Substitutions in an antibody Fv against a ribonuclease P protein

The target was the protein component of ribonuclease P from Clostridia: MVMKKTKMLKKNYEFKKVLTKGKCFSGKYIMAFIQKNNSKRLNFLGLAISTKVCKAVGRNRLKRLIRESYLLEESKIPEGYSIVFLWNKREKPENAYFKNIYDDVKKIFSKAELYSEKG

The starting binder was an antibody Fv with a heavy chain (HC) and a light chain (LC): VH: QVQLVQSGAEVKKPGSSVKVSCKASGGTSDLYPYHWVRQAPGQGLEYLGYIFYNIDLINYNEKFKGRVTITADKSTSTAYMELSSLRSEDTAVYYCARLEPTSSDEHPDYWGQGTMVTVSS VL: DVVMTQSPLSLPVTLGQPASISCRSSQSDTSPLNPDGLYWFQQRPGQSPRRLIYKISNRDSGVPDRFSGSGSGTDFTLKISRVEAEDVGVYYCMQFFQEPDTFGQGTKLEIK

Predicted starting complex, target first:
């Protein structure tokens, strides 16, 4: 599935901007920093999993679960937001699977009131 | 209710190093970056760098040419800034800060009390 | 580095009168992320800095509404509609456009 209105964050400074100024919302397994950006047509997505959480293969698996979960909700949220997802340090990465990550994404977006906005 | 408590004042000789600590207490989360800023006597503010250890994100102001090292100890909720090869120009008050989003939030910006570092012969 | 230039550097003001502080950046924020990365800090005598204004014009919680921020591009302004004695201190703008974060030189506000 291809992202239609979202670009990936690439540079460390881009992550810093969202992590310093964004609001934090938590699910059980993941959390997100969310900030309104200048783009009226695009969202930005960052996936930040510490090397302390698991090895590279495991981190890539977690990132894929989050990215696929985000893609299912992309059309239901407004444009103009920058979002960085993190792993919740209290949870074990082997407990992550699609349903529980997807439920967390929906919970996070509900807490951030992204579903109620008509932009 | 987050408090940032920094280590005490230090007097150092040129060429030595200093390590300033910043302990967070009263907070519930260590998710936000720690920022380091300094202020020479009678001068303005100067940014040193930041750490967000939960995602291995660390960066330094290039002006210090590798003399600054910023670390954190998760188990003690303490961030550290070490400045090496000290010069008289490094005499300053050193602040740690957590610059968080606010508006009607519970997370305003928090600043440590500052640590005076004096570099003299 | 983005250079932030404040004017004036010293600002004596009569109690109850307005004050205006200018901040000019050497570059504009062209990032699609957080493009309003201009902040204002207040440092009262003997205290740590305190954020007053974030994202050009938004007051932090607990900041009196006599403080307002404005601007765009490379030109930004902090205004105090009626200066009070507690407003004595040094005011800094800070850019969050790109690394490293940089501050203006500071504007020392004093009651004359």
């Amino acid at each position: 599935m291809v992202m239609k209105k979202t670009k990936m964050l690439k540079k460390n400074y881009e992550f810093k901007k969202v992590l310093t100024k964004g609001k934090c919302f938590s699910g059980k397994y993941i959390m997100a920093f969310i900030q309104k950006n200048n783009s009226k047509r695009l969202n930005f997505l960052g996936l930040a999993i510490s090397t302390k959480v698991c090895k590279a293969v495991g981190r890539n698996r977690l990132k894929r679960l989050i990215r696929e979960s985000y893609l299912l909700e992309e059309s239901k949220i407004p444009e103009g937001y920058s979002i960085v997802f993190l792993w919740n340090k209290r949870e074990k990465p082997e407990n992550a699977y699609f349903k529980n990550i997807y439920d967390d994404v929906k919970k996070i977006f509900s807490k951030a009131e992204l579903y109620s906005e008509k932009g | 209710q987050v408090q940032l408590v920094q280590s005490g004042a230090e007097v150092k000789k040129p060429g030595s190093s200093v390590k300033v600590s910043c302990k967070a207490s009263g907070g519930t989360s260590d998710l936000y970056p720690y920022h380091w800023v300094r202020q020479a006597p009678g001068q303005g503010l100067e940014y040193l760098g930041y750490i967000f250890y939960n995602i291995d994100l660390i960066n330094y102001n290039e002006k210090f040419k590798g003399r600054v090292t910023i670390t954190a100890d998760k188990s003690t909720s303490t961030a550290y800034m070490e400045l090496s090869s000290l010069r008289s120009e490094d005499t300053a008050v050193y602040y740690c800060a957590r610059l968080e989003p606010t508006s009607s939030d519970e997370h305003p910006d928090y600043w440590g009390q500052g640590t005076m570092v004096t570099v003299s012969s | 580095d983005v250079v932030m230039t404040q004017s004036p550097l010293s600002l004596p003001v009569t109690l109850g009168q307005p004050a205006s502080i200018s901040c000019r950046s050497s570059q504009s924020d062209t990032s699609p992320l957080n493009p309003d990365g201009l902040y204002w800090f207040q440092q009262r005598p003997g205290q740590s800095p305190r954020r007053l204004i974030y994202k050009i014009s938004n007051r932090d919680s607990g900041v009196p509404d006599r403080f307002s921020g404005s601007g765009s591009g490379t030109d930004f302004t902090l205004k105090i509609s009626r200066v009070e004695a507690e407003d004595v201190g040094v005011y800094y703008c800070m850019q969050f456009f790109q690394e490293p974060d940089t501050f203006g030189q500071g504007t020392k506000l004093e009651i004359k």

Numbering is sequential along each chain, and residues without an HC or LC prefix belong to the target. The site centred on a lysine-rich helix running from Asn12 to Lys21, beside strands bearing the hydrophobic Met31 and Phe33. All structures and outcomes were computed by comparing predicted complexes, and none was measured. Each design was made from the best one so far, called the baseline, and judged against it.

HC p.Asn54Tyr was a predicted improvement in affinity over the starting baseline. The asparagine in CDR-H2 had only grazed Ser50. Tyrosine rested against Met31, Leu86 and Lys89 and hydrogen-bonded to the backbone of Trp87 and Lys89. A ring with a polar tip apparently suited this mixed surface, outweighing a lost salt bridge between HC Asp30 and Lys89. The substitution was kept.

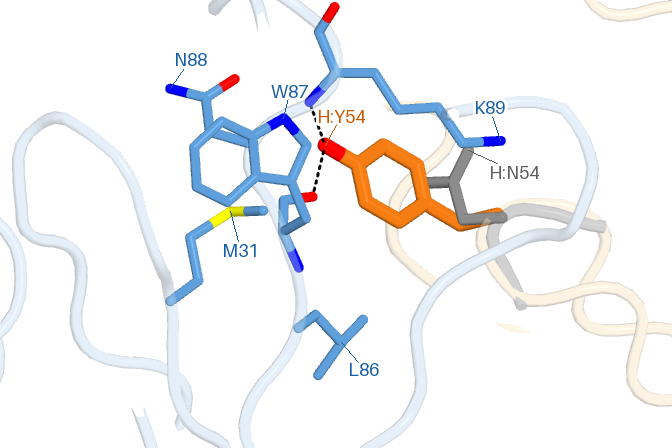
HC p.Asn54Tyr near Met31, Leu86, Trp87 and Lys89, with the old side chain gray, the new one orange and target residues blue. These views use one predicted model apiece and draw its polar contacts as dashes; only those that persist from model to model count as bonds in the text.

In silico, LC p.Pro32Leu left affinity about unchanged. Both CDR-L1 residues touched Phe44 and made a backbone hydrogen bond with Asn38, while leucine traded a second bond, to Ser39, for packing. The exchange seemed even, and the baseline stayed.

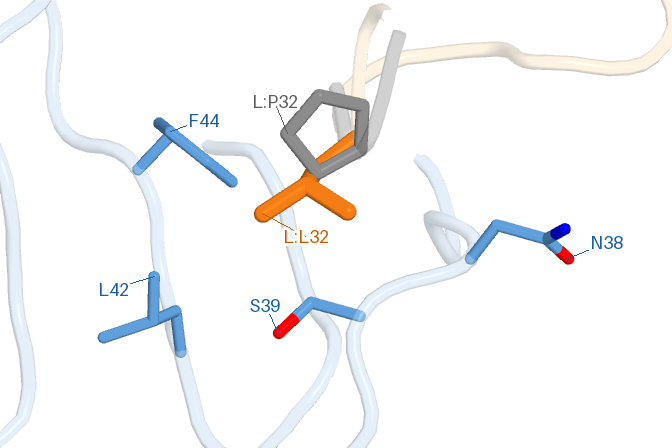
LC p.Pro32Leu near Asn38, Ser39 and Phe44.

As for LC p.Leu33Asn + LC p.Gly37Ile, this CDR-L1 design was predicted to bind about the same. Asparagine preserved leucine's contacts with Leu9, Glu14 and Phe44, and its backbone bonded to Ser82. Isoleucine reached Lys21, where glycine had made no lasting contact. Losses on the HC side may have offset these gains, and neither substitution was kept.

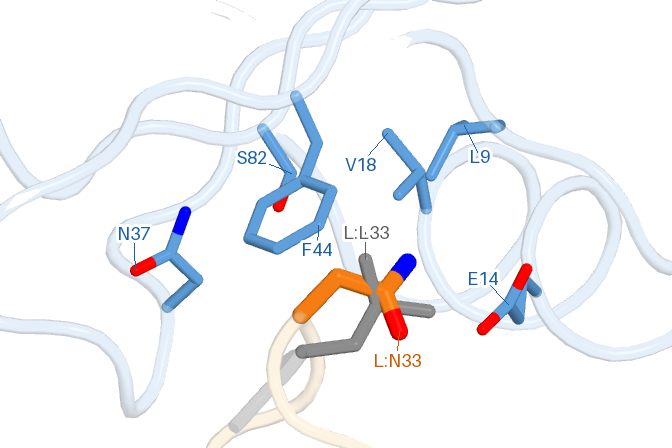
LC p.Leu33Asn near Leu9, Glu14, Phe44 and Ser82.

Versus the baseline, LC p.Asn34Ser + LC p.Phe96Asp was predicted to be by far the stronger binder. In CDR-L3, phenylalanine had lain across Lys16, Lys17, Thr20 and Lys21, whereas aspartate formed a salt bridge with Lys21. In CDR-L1, serine hydrogen-bonded to that same lysine, replacing asparagine's packing against Lys17 and Gln35. The basic helix probably preferred charged and polar partners, though neither substitution was tested alone. Both entered the baseline.

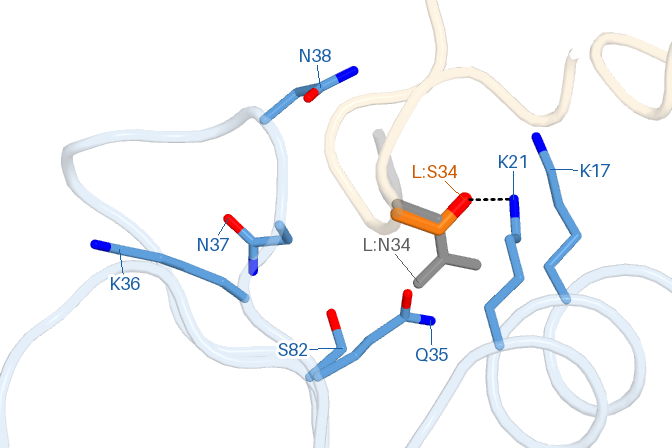
LC p.Asn34Ser near Lys17, Lys21, Gln35 and Asn38.

With HC p.Tyr54Phe + LC p.Asp101Lys in place, the Fv was expected to bind far more loosely. Phenylalanine, lacking the hydroxyl, touched Met31 and Phe33 but lost the hydrogen bonds to Trp87 and Lys89. The charge reversal in CDR-L3 removed a salt bridge to Lys16 and a hydrogen bond to Tyr13, and the binder shifted on the target. Either substitution could have been costly, and both were discarded.

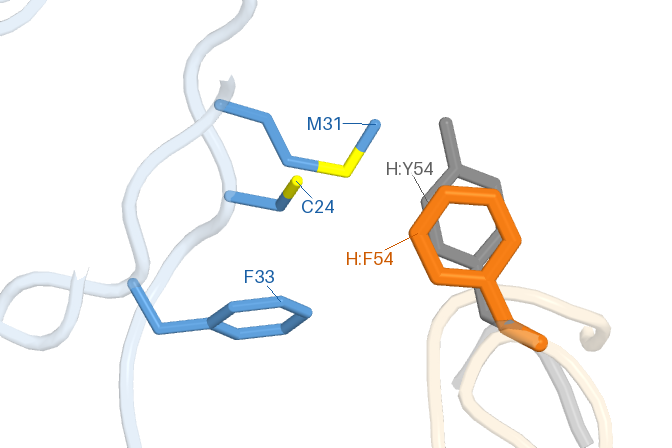
HC p.Tyr54Phe near Met31 and Phe33, with the old binder laid onto the new pose.

HC p.Pro33Phe was modelled as a better binder than the baseline. Proline in CDR-H1 had scarcely reached Thr20, while phenylalanine covered Lys16, Leu19 and Thr20. The larger ring likely filled a gap against the nonpolar parts of these helix residues, and it was carried forward.

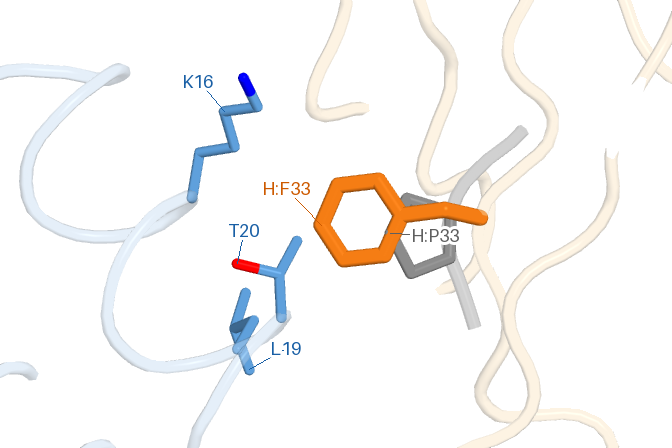
HC p.Pro33Phe near Lys16, Leu19 and Thr20.

HC p.Leu31Ser + LC p.Ser34Ala brought a decline in predicted affinity. Serine in CDR-H1 gave up leucine's hydrophobic contacts with Met31 and Phe33. Alanine in CDR-L1 bonded through its backbone to Lys17 and Lys21, but had no hydroxyl for the former side-chain bonds to Lys21 and Gln35. Either loss could explain the result, and the baseline stood.

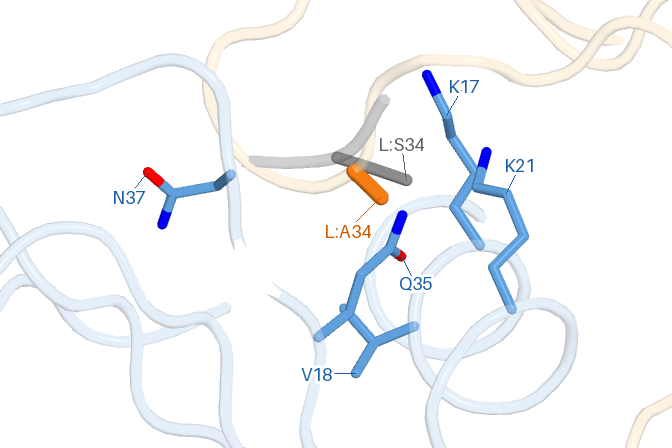
LC p.Ser34Ala near Lys17, Lys21 and Gln35.

In silico, HC p.Tyr54Ile + HC p.Ser103Pro lowered affinity. Isoleucine retained only Leu86 among tyrosine's partners, while proline in CDR-H3, like serine before it, hardly met the target. The missing tyrosine was thus the likelier cause, although proline can also alter a loop's shape. The pair was dropped.

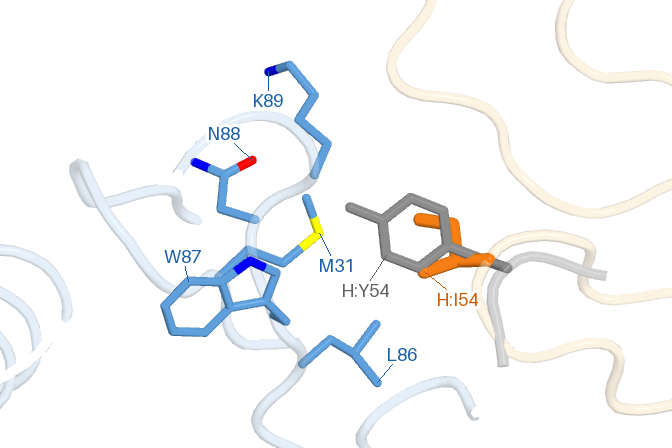
HC p.Tyr54Ile near Met31, Leu86, Trp87 and Lys89.

As for HC p.Ser103Asp, it was expected to bind about as well as the baseline. Serine had skirted Lys23, Cys24 and Phe25. Aspartate leaned on Phe25 but formed no salt bridge with Lys23, which may be why its charge added little. It was not retained.

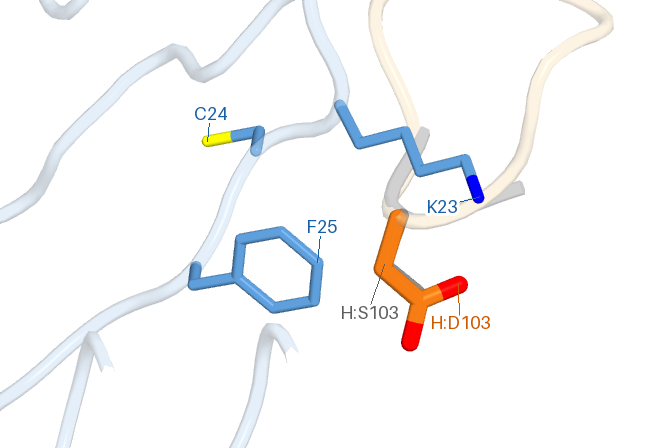
HC p.Ser103Asp near Lys23, Cys24 and Phe25.

Versus the baseline, HC p.Ser103Asp + LC p.Pro35Asn was predicted to be a roughly equal binder. Aspartate again met Phe25, and asparagine in CDR-L1 touched Asn38 in place of proline's contacts with Lys21 and Gln35. LC Asp36 gained a salt bridge to Lys21, but the loop lost contacts with Ser39 and Ser82. The changes appeared to cancel, leaving the baseline in place.

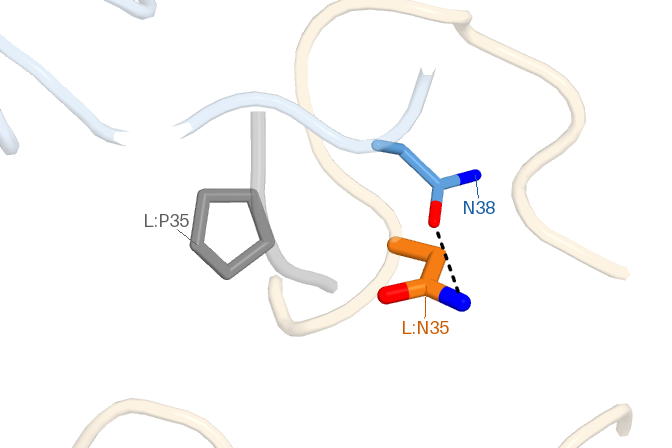
LC p.Pro35Asn near Asn38, with the old binder laid onto the new pose.

With LC p.Lys55Asp introduced, the Fv was computed to bind much as before. This CDR-L2 position went from resting against Lys21 to forming a salt bridge with it. Since LC Asp96 already paired with that lysine, another acid may have had little to add, and the bridge from HC Asp105 to Lys23 was lost. The substitution was set aside.

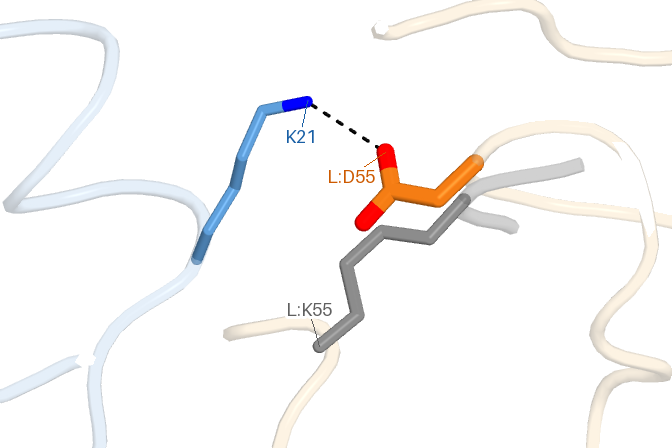
LC p.Lys55Asp near Lys21.

HC p.Pro101Asp + HC p.Thr102Ser was modelled as about as good a binder as the baseline. In CDR-H3, aspartate exchanged proline's contact with Phe33 for one with Lys21 and a backbone bond to Thr20. Serine lost threonine's backbone bond to Cys24. The loop seemed to swap footholds without benefit, and the pair was not kept.

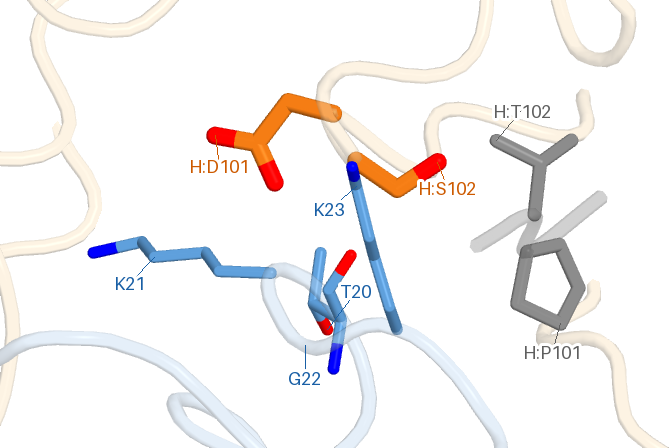
HC p.Pro101Asp + HC p.Thr102Ser near Thr20, Lys21, Gly22 and Lys23, with the old binder laid onto the new pose.

HC p.Tyr53Arg + HC p.Leu99Ile showed no clear departure from the baseline in predicted affinity. Tyrosine in CDR-H2 had only brushed Lys89, and arginine put a positive charge near Lys52. In CDR-H3, isoleucine made less contact with Thr20 than leucine had. Both changes looked unfavorable, so the contacts did not explain the tie. Neither was adopted.

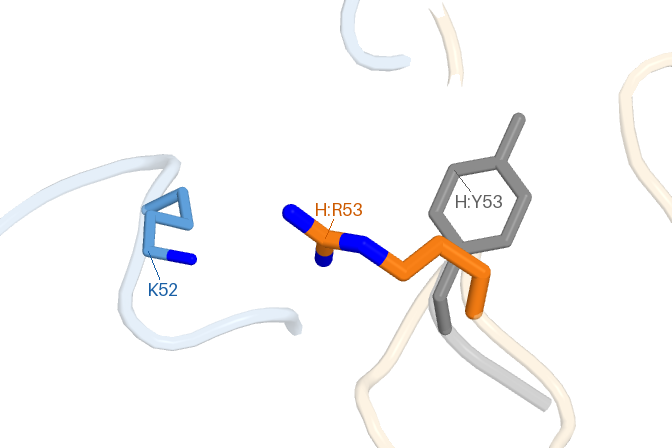
HC p.Tyr53Arg near Lys52.

In silico, HC p.Asp105Trp + LC p.Leu33His did not appreciably alter affinity. Tryptophan in CDR-H3 gave up the salt bridge to Lys23 and found no stable partner, suggesting that this bridge mattered little. Histidine in CDR-L1 lost leucine's contact with Lys17 but kept those with Leu9, Glu14, Phe44 and Ser82. The baseline was unchanged.

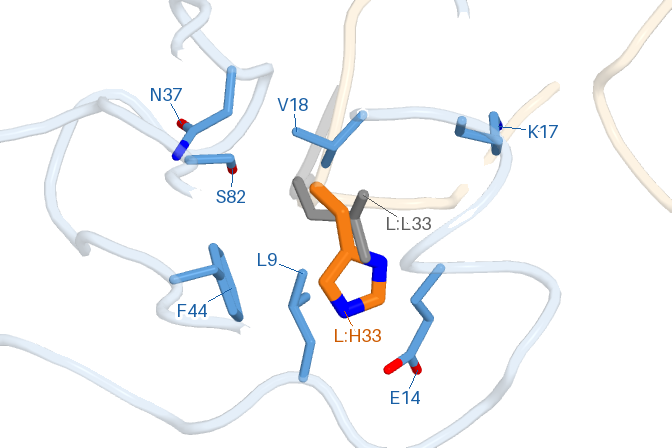
LC p.Leu33His near Leu9, Glu14, Lys17, Phe44 and Ser82.

As for HC p.Pro101Leu + LC p.Glu99Tyr, this design was predicted to bind better. Leucine in CDR-H3 kept proline's contact with Phe33 and extended to Leu19. In CDR-L3, tyrosine lay against Tyr13 as glutamate had, now pairing two aromatic side chains. HC Tyr50 and HC Ile58 also gained hydrogen bonds to Asn12. Fuller nonpolar packing was a plausible cause, though the share of each substitution was unknown. Both were kept.

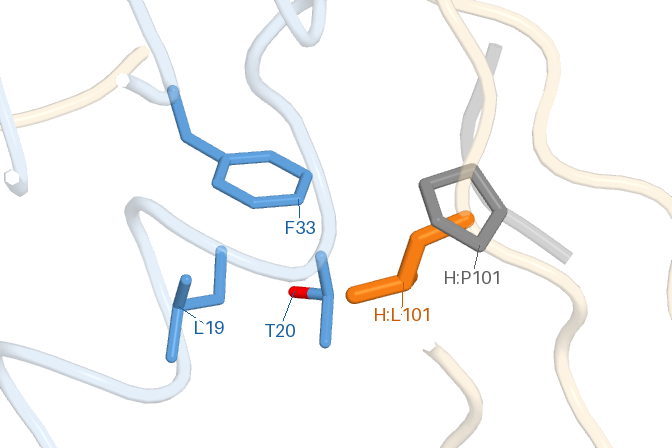
HC p.Pro101Leu near Leu19, Thr20 and Phe33.

The best design overall carried HC p.Pro33Phe + HC p.Asn54Tyr + HC p.Pro101Leu + LC p.Asn34Ser + LC p.Phe96Asp + LC p.Glu99Tyr. It was predicted to bind far better than the start, and its interface was modelled with confidence.

Its sequence was: VH: QVQLVQSGAEVKKPGSSVKVSCKASGGTSDLYFYHWVRQAPGQGLEYLGYIFYYIDLINYNEKFKGRVTITADKSTSTAYMELSSLRSEDTAVYYCARLELTSSDEHPDYWGQGTMVTVSS VL: DVVMTQSPLSLPVTLGQPASISCRSSQSDTSPLSPDGLYWFQQRPGQSPRRLIYKISNRDSGVPDRFSGSGSGTDFTLKISRVEAEDVGVYYCMQDFQYPDTFGQGTKLEIK

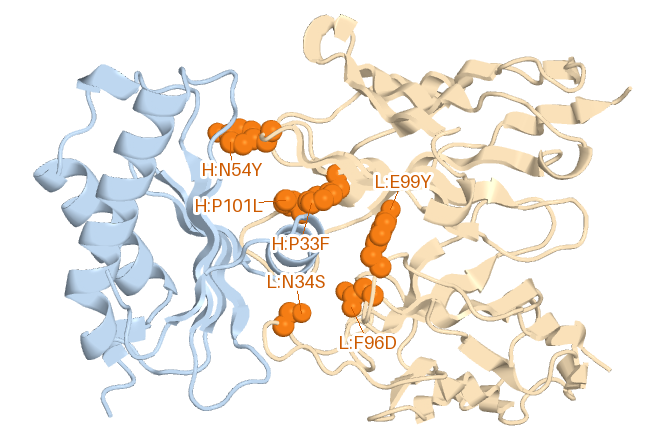
The whole final complex, with the target pale blue, the binder pale orange and side chains that differ from the start as orange spheres.

On the heavy chain, the predictions favored substantial side chains over the target's nonpolar surface. The clearest cases, each tested alone, were phenylalanine at HC 33 against the helix and tyrosine at HC 54, which combined packing on Leu86 with hydrogen bonds to the target's backbone. Paired substitutions also supported leucines at HC 31 and HC 101, facing Met31, Leu19 and Phe33.

On the light chain, they favored acidic or polar partners for the helix lysines: aspartate at LC 96 and serine at LC 34 for Lys21, and aspartate at LC 101 for Lys16. Tyrosine at LC 99 appeared to suit Tyr13. All of these inferences rested on paired substitutions.

The combinations to avoid were those that replaced HC Tyr54, put a positive charge at LC 101, or trimmed HC Leu31 and LC Ser34. The substitutions tried at LC 32, LC 33 and HC 103, like an extra acid for the already paired Lys21, brought no predicted gain.